Tuning a minibinder against a DUF3572 protein

A single aspartate is the only charged side chain in this binding site on the DUF3572 domain-containing protein from Rhodobacterales. The rest is a mostly helical surface of leucines, alanines, glycines and glutamines, with a threonine and a phenylalanine. Every structure and effect described here is computed, so each verdict comes from a prediction and not from an experiment.

The target sequence: MMNEATAQTIALNVLTWLAGDDDLFAIFMGSSGMSAQELAQRAGEAEVLAAVLDFVTMDDAWVLRWAEETGGAPTAPMEARMALPGGAQVNWT

The starting binder, 88 residues long: MKEKMREVLSVIRRIGAHPEKAEELKKELRVKVREFKPAKAMAPPPSKPLNDASVILQALIALVLHGKLTDKNEINATADDITNLINA

Backbone model:
Amino acid sequence: MMNEATAQTIALNVLTWLAGDDDLFAIFMGSSGMSAQELAQRAGEAEVLAAVLDFVTMDDAWVLRWAEETGGAPTAPMEARMALPGGAQVNWT
Amino acid sequence: MKEKMREVLSVIRRIGAHPEKAEELKKELRVKVREFKPAKAMAPPPSKPLNDASVILQALIALVLHGKLTDKNEINATADDITNLINA
Repeated sequence: MMNEATAQTIALNVLTWLAGDDDLFAIFMGSSGMSAQELAQRAGEAEVLAAVLDFVTMDDAWVLRWAEETGGAPTAPMEARMALPGGAQVNWT
Repeated sequence: MKEKMREVLSVIRRIGAHPEKAEELKKELRVKVREFKPAKAMAPPPSKPLNDASVILQALIALVLHGKLTDKNEINATADDITNLINA
């Protein structure tokens, strides 16, 4: 079971990888509605880190590319998502 | 640990203030970030404000290094938030 601190580290690793890809970063920003400033300032919020993980896990190819490029485990982004608050539950209205 | 975070922030503020030197300053930032990596065996664990400062700083580093955040005022606003958390 991944603890929340490790999940936070994984989410930051994914964010760093995402920031290095102009195309994927633009898609993420468009879908999330956040500015780069807002993303940085709110990065301490589990909701923001969860949004990063939700984005990358939408597409298995993105997860596999992340894993290959960073050396991370392909299962880590979903495990991190489940360890963050709201991981088993999606709250939207 | 706080002093290392302040050193990293200083370089980041300079990147925002001197876009003409961004590539040179980003090299300095990468060196400082390598030195900053918090030891996971560090005891005691960081306080909540210090942990939040660390997370926000890591995000700021990533966005600045990859050119996703370049505006001086936006960079400084986030750097100020981190400084306030360090001093909390």

The binder's third helix lies across the site. Its N51 hydrogen bonds to target Q8, V55 and Q58 rest against target L12, and A62 meets target T16. Farther along, L63 sits among target F25, A36, L39 and A40, and H66 covers target A19 and G20. In the following loop, K68 forms a salt bridge with the target's aspartate, D22, while L69 leans on target A36 and Q37. The fourth helix brings E74, T78 and D81 to the target stretch from Q37 to Q41.

Each step applies a few substitutions to the running best, initially the starting binder, and only an improved variant replaces it.

Step 1 makes R34E and V55A, and the variant is predicted to bind more tightly than the running best. Binder position 34, in the second helix, has no stable contact as arginine or glutamate. The alanine at 55 keeps target L12 but gives up the valine's reach to target A43 and G44. Binder I56 and A59 now meet target Q41 and A40 respectively, while binder Q58 slips off target L12 and T78 off target A40. The helix may be settling differently, though the charge reversal could also contribute. Both substitutions are carried forward.

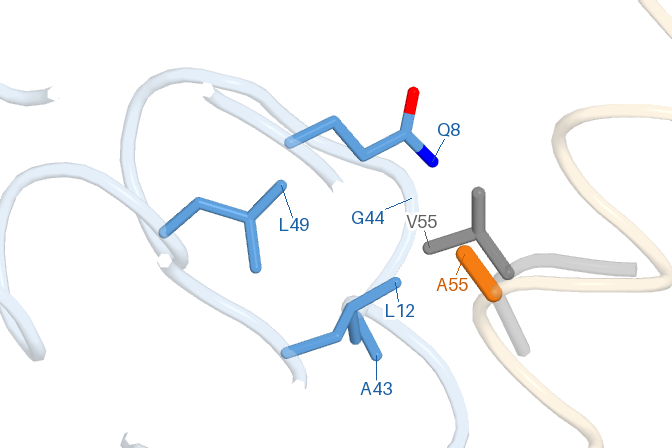
V55A near target L12, A43 and G44, with the old side chain gray, the new one orange and target residues blue. Dashes in these pictures mark polar contacts in a single prediction; the description keeps to bonds found in a majority of the models.

Step 2 combines L69G, A77V and T78D. Of the two designs, the running best is by far the better predicted binder, and it stays. The variant cannot be placed reliably on the target, so its contacts are unknown. Glycine removes the side chain that lay on target A36 and Q37, valine adds bulk at the interface's edge, and aspartate puts a charge where threonine met target Q41. Any of these could be responsible.

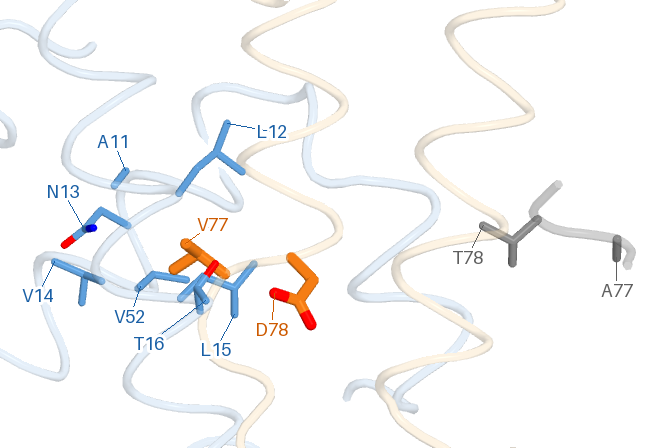
T78D and A77V, with the variant laid onto the earlier design's pose and target residues including L12, L15 and T16.

Step 3 brings A62Q, K68R and L69F, with which the binder is expected to bind far less tightly. The arginine preserves the salt bridge to target D22 and the hydrogen bond to target A19's backbone. The phenylalanine trades target A36 for A40, and the glutamine still meets target T16. Since the contacts largely survive, crowding at binder position 62 or 69 is only a plausible guess. Nothing is kept.

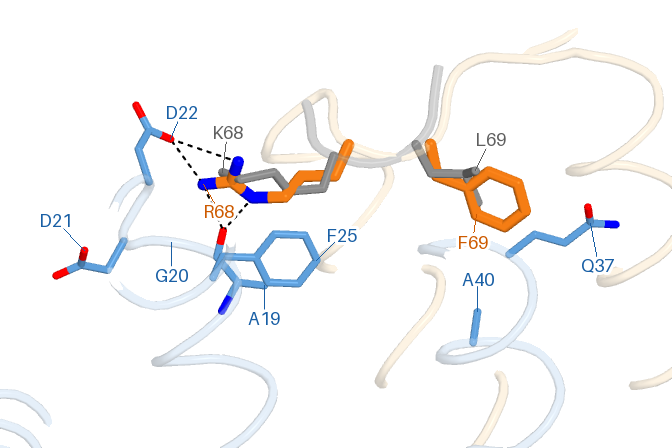
K68R and L69F with target A19, D22, F25, Q37 and A40.

Step 4 pairs A62E with L69A. Judged against the running best, the pair greatly diminishes predicted binding and is dropped. The alanine no longer reaches target A36 and Q37, and binder D81 loses its hydrogen bond to target Q41. The glutamate lies against target T16, where partly burying a charge may add to the cost of the lost packing.

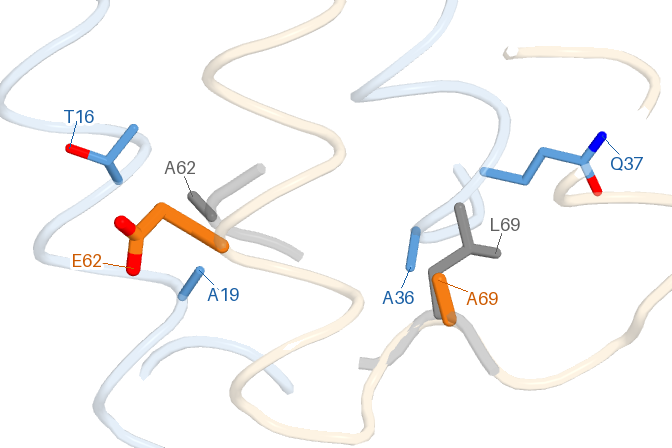
A62E and L69A with target T16, A19, A36 and Q37.

Step 5 introduces N51H, I56M and T78V, and predicted binding is about the same as for the running best. The histidine only grazes target Q8, where asparagine made a hydrogen bond, and the methionine keeps the contact with target Q41. Valine, which has a methyl in place of threonine's hydroxyl, touches target Q37 and A40 as well as Q41. A gain and a loss may cancel, or each may matter little. The running best stands.

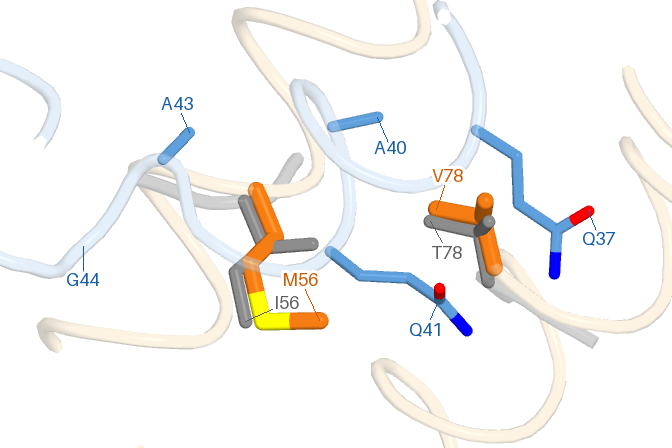
I56M and T78V with target Q37, A40 and Q41.

Step 6 tries N51R, L60M and L69K. Between this variant and the running best, the prediction strongly prefers the running best, which remains. The arginine loses the hydrogen bond to target Q8, and the methionine finds no lasting partner. The lysine hydrogen bonds to target Q37 and touches A40, but leaves A36. Binder E74 and T78 also gain hydrogen bonds to target Q37, while binder T78 and D81 let go of target Q41 and binder A59 of target A40. The new polar contacts apparently fail to repay what is lost.

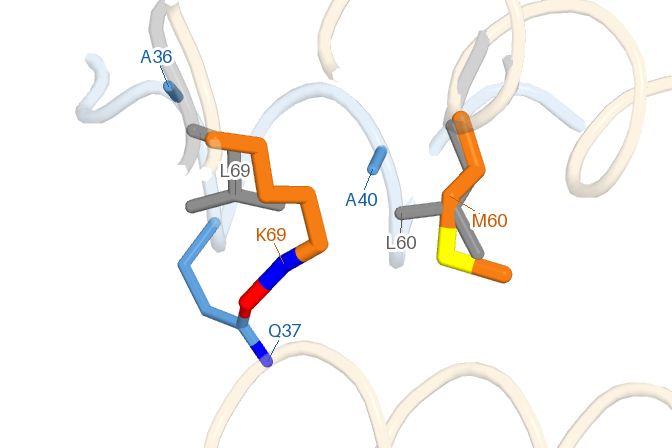
L69K and L60M with target A36, Q37 and A40.

Step 7 makes N51S, A55V and Q58W, and the binder is expected to bind less tightly. The valine spreads over target L12, A43, G44 and L49, the tryptophan lies on target T9 and L12, and binder P46, P49 and L50 pick up contacts near the target's N terminus. However, the serine does not hold target Q8, and binder I56 and A59 come away from target Q41 and A40. The large ring may tip the helix toward one end of the site. The variant is set aside.

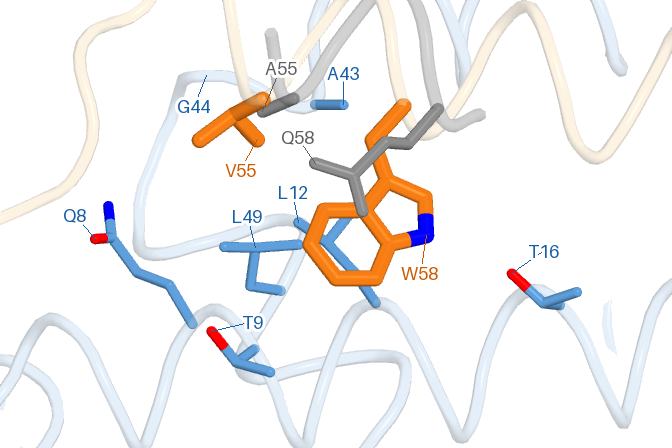
A55V and Q58W with target T9, L12, A43, G44 and L49.

Step 8 tests A59W and A62S, which sharply reduce predicted binding relative to the running best and are discarded. No dependable arrangement of the complex emerges. The original alanines sit against target A40 and T16 respectively. Contact between two alanines implies closely spaced backbones, so tryptophan at 59 probably lacks room, although the serine may share the blame.

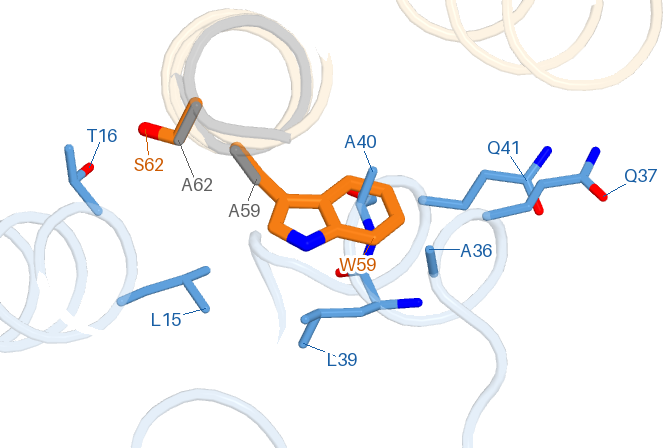
A59W and A62S, with the variant laid onto the earlier design's pose and target residues including T16, L39 and A40.

Step 9 joins L60V to A62Q, and the modelled binding is much looser than that of the running best. The valine settles on target A40 and the glutamine stays on target T16. Binder I56 shifts from target Q41 to A43 and G44, binder A59 moves from target A40 to L15, and binder N51 loses its hydrogen bond. This suggests a helix nudged out of place, perhaps by the longer side chain at 62. Neither substitution is retained.

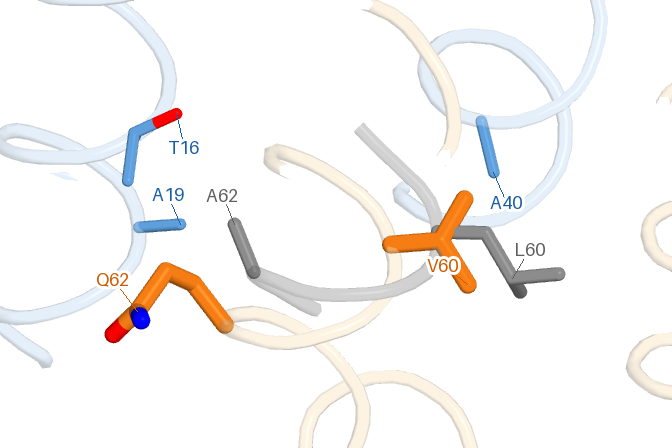
A62Q and L60V with target T16, A19 and A40.

Step 10 makes A55S and A62I. Of the two designs, the running best is predicted to bind much better and keeps its place. The polar serine only brushes target L12, while the isoleucine reaches target L15 as well as T16. The hydrogen bond to target A19's backbone passes from binder K68 to H66. Weaker nonpolar packing at 55 and a branched side chain at 62 are both credible causes.

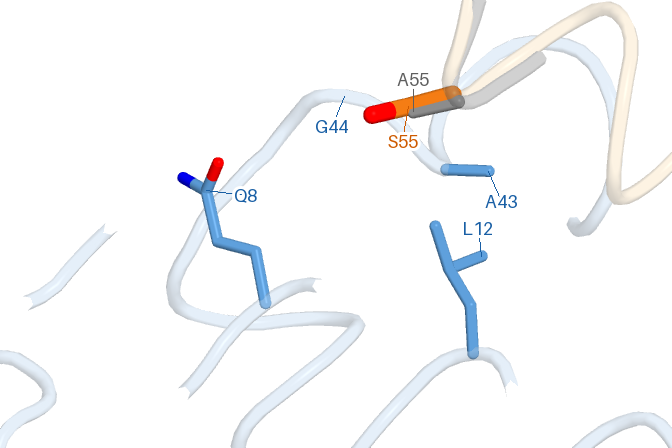
A55S with target Q8, L12, A43 and G44.

Step 11 introduces A62Y and E74D, with which weaker binding is expected. The tyrosine still meets target T16 and the aspartate still meets target Q37. Binder Q58 and K68 even add packing against target T16 and D22 respectively, so the contacts do not explain the decline. The running best is unchanged.

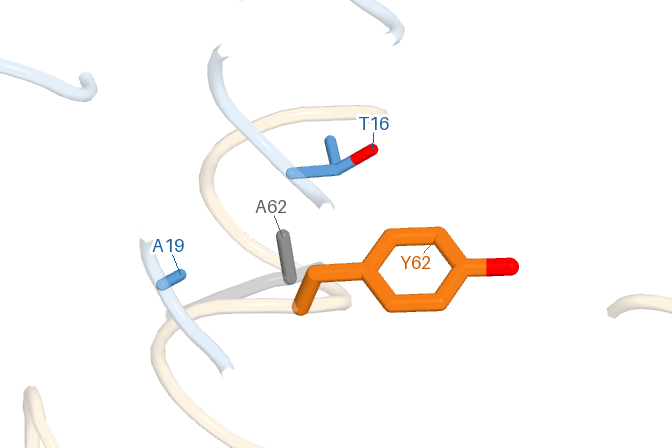
A62Y with target T16 and A19.

Step 12 combines P38I, A55V and T78V. Judged against the running best, they improve predicted binding, and all are carried forward. Binder V55 again covers target L12, A43 and G44, binder V78 spans target Q37, A40 and Q41, and binder Q58 returns to target L12. Unlike in step 7, binder I56 and A59 keep their contacts. Binder position 38 has no regular contact with the target, but replacing a proline may steady the second helix. Each valine has appeared before in a variant that brought no gain, so no single substitution can take the credit.

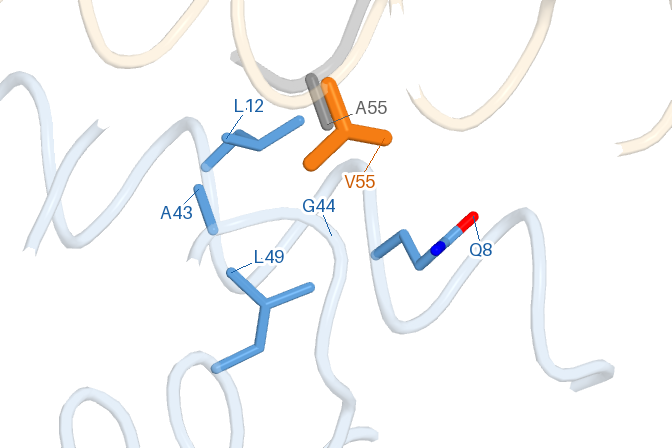
A55V with target L12, A43, G44 and L49.

Step 13 tries I56S and L69I, and the prediction is roughly level with the running best. The serine exchanges packing on target Q41 for a hydrogen bond to target A40's backbone, and binder D81 adds packing on target Q41. The isoleucine covers target A36 and Q37 as leucine did. These look like even trades, and they are not adopted.

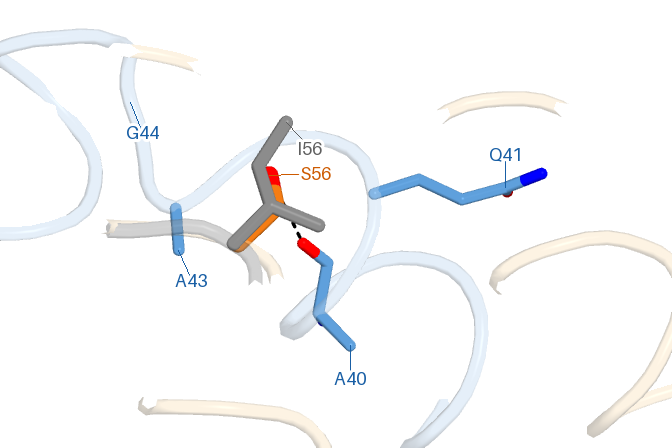
I56S with target A40, Q41, A43 and G44.

Step 14 pairs A62K with K68Q. The better predicted binder, by a wide margin, is the running best, which stays. The glutamine holds on to target A19 and F25 but offers target D22 a neutral hydrogen bond in place of a salt bridge. The lysine lies on target T16, while binder N51 loses target Q8 and binder L63 loses target L39. Both the missing charge pair and the bulk at 62 may hurt.

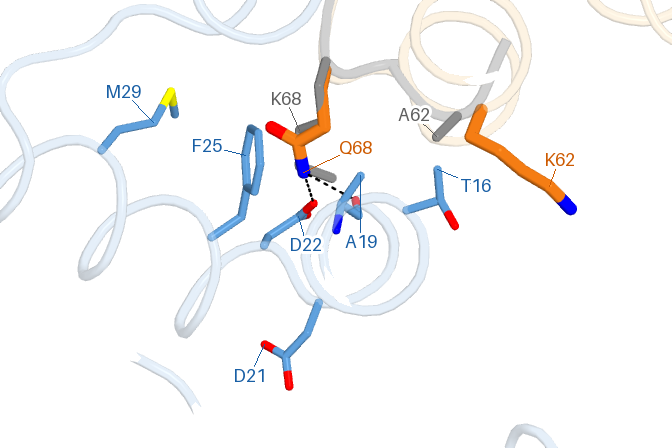
K68Q and A62K with target T16, A19, D22 and F25.

Step 15 makes D52Y, Q58F and A62H, and the binder is expected to bind far less tightly. It also sits differently on the target. The tyrosine lies on target L12 and G44, the phenylalanine on target T16, A19 and G20, and the histidine hydrogen bonds to target D22 while touching target F25 and M29. The added rings seem to favor a shifted, poorer fit, and none is kept.

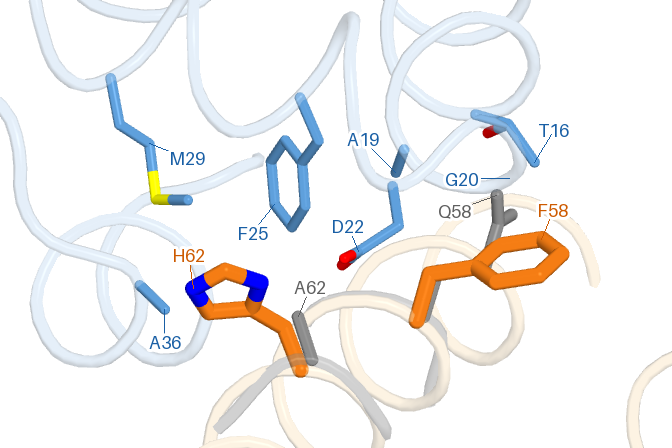
A62H and Q58F, with the old binder laid onto the new pose and target residues including T16, A19, D22 and F25.

Step 16 tests L69I and E74V, which leave predicted binding about where the running best has it. The isoleucine now touches only target A36, and the valine takes over the glutamate's contact with target Q37. Binder A59, L63 and V78 lose target A40, A36 and Q37 respectively, at little apparent net cost. The running best stands.

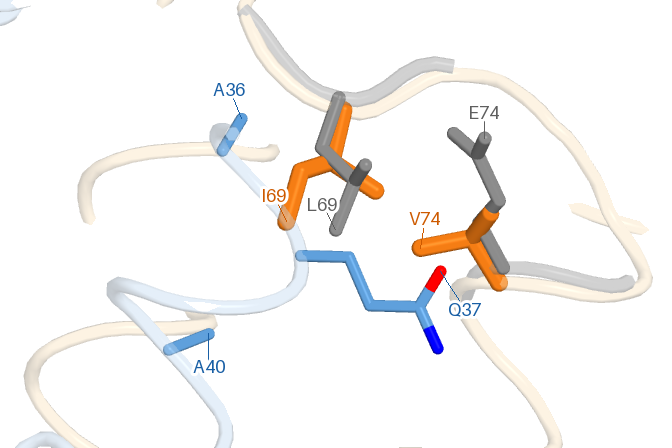
L69I and E74V with target A36, Q37 and A40.

The best design overall comes from step 12. Because position 55 returns to valine, it differs from the start only by R34E, P38I and T78V. Its interface is modelled with confidence, and it is predicted to bind far better than the starting binder.

The final sequence: MKEKMREVLSVIRRIGAHPEKAEELKKELRVKVEEFKIAKAMAPPPSKPLNDASVILQALIALVLHGKLTDKNEINAVADDITNLINA

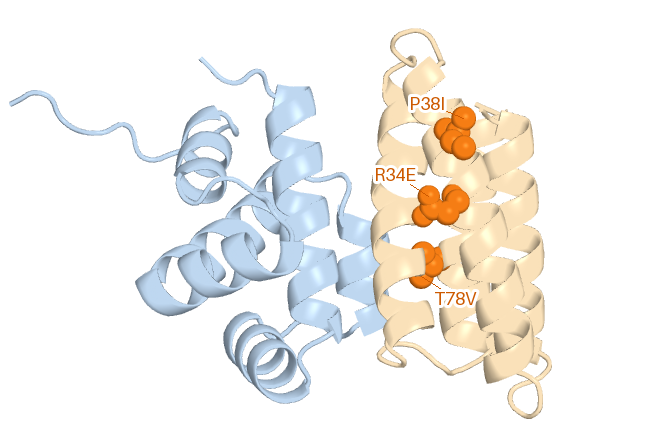
The whole final complex, with the target pale blue, the binder pale orange and the side chains that differ from the start as orange spheres.

For this target, the predictions favor a close-lying helix with compact, mostly nonpolar side chains. Binder A59 and A62 face target A40 and T16, and binder L63 fills the patch at target F25, A36 and L39. Every variant that replaces A62 fares worse, even with serine, though always alongside other substitutions. Valine or alanine suits binder position 55 over target L12, and the best design puts valine at 78 against target Q37, A40 and Q41. Its E34 and I38 may help indirectly.

In the binder's loop, the predictions favor lysine at 68, opposite target D22, and leucine or isoleucine at 69, against target A36. Binder N51 and D81 supply hydrogen bonds to target Q8 and Q41, while positions 56 and 74 appear more tolerant. The choices to avoid, judging from the combinations tried, are aromatic rings at binder positions 58, 59 and 62, a tiny, charged or aromatic residue at 69, and extra contacts that come at the price of displacing the helix.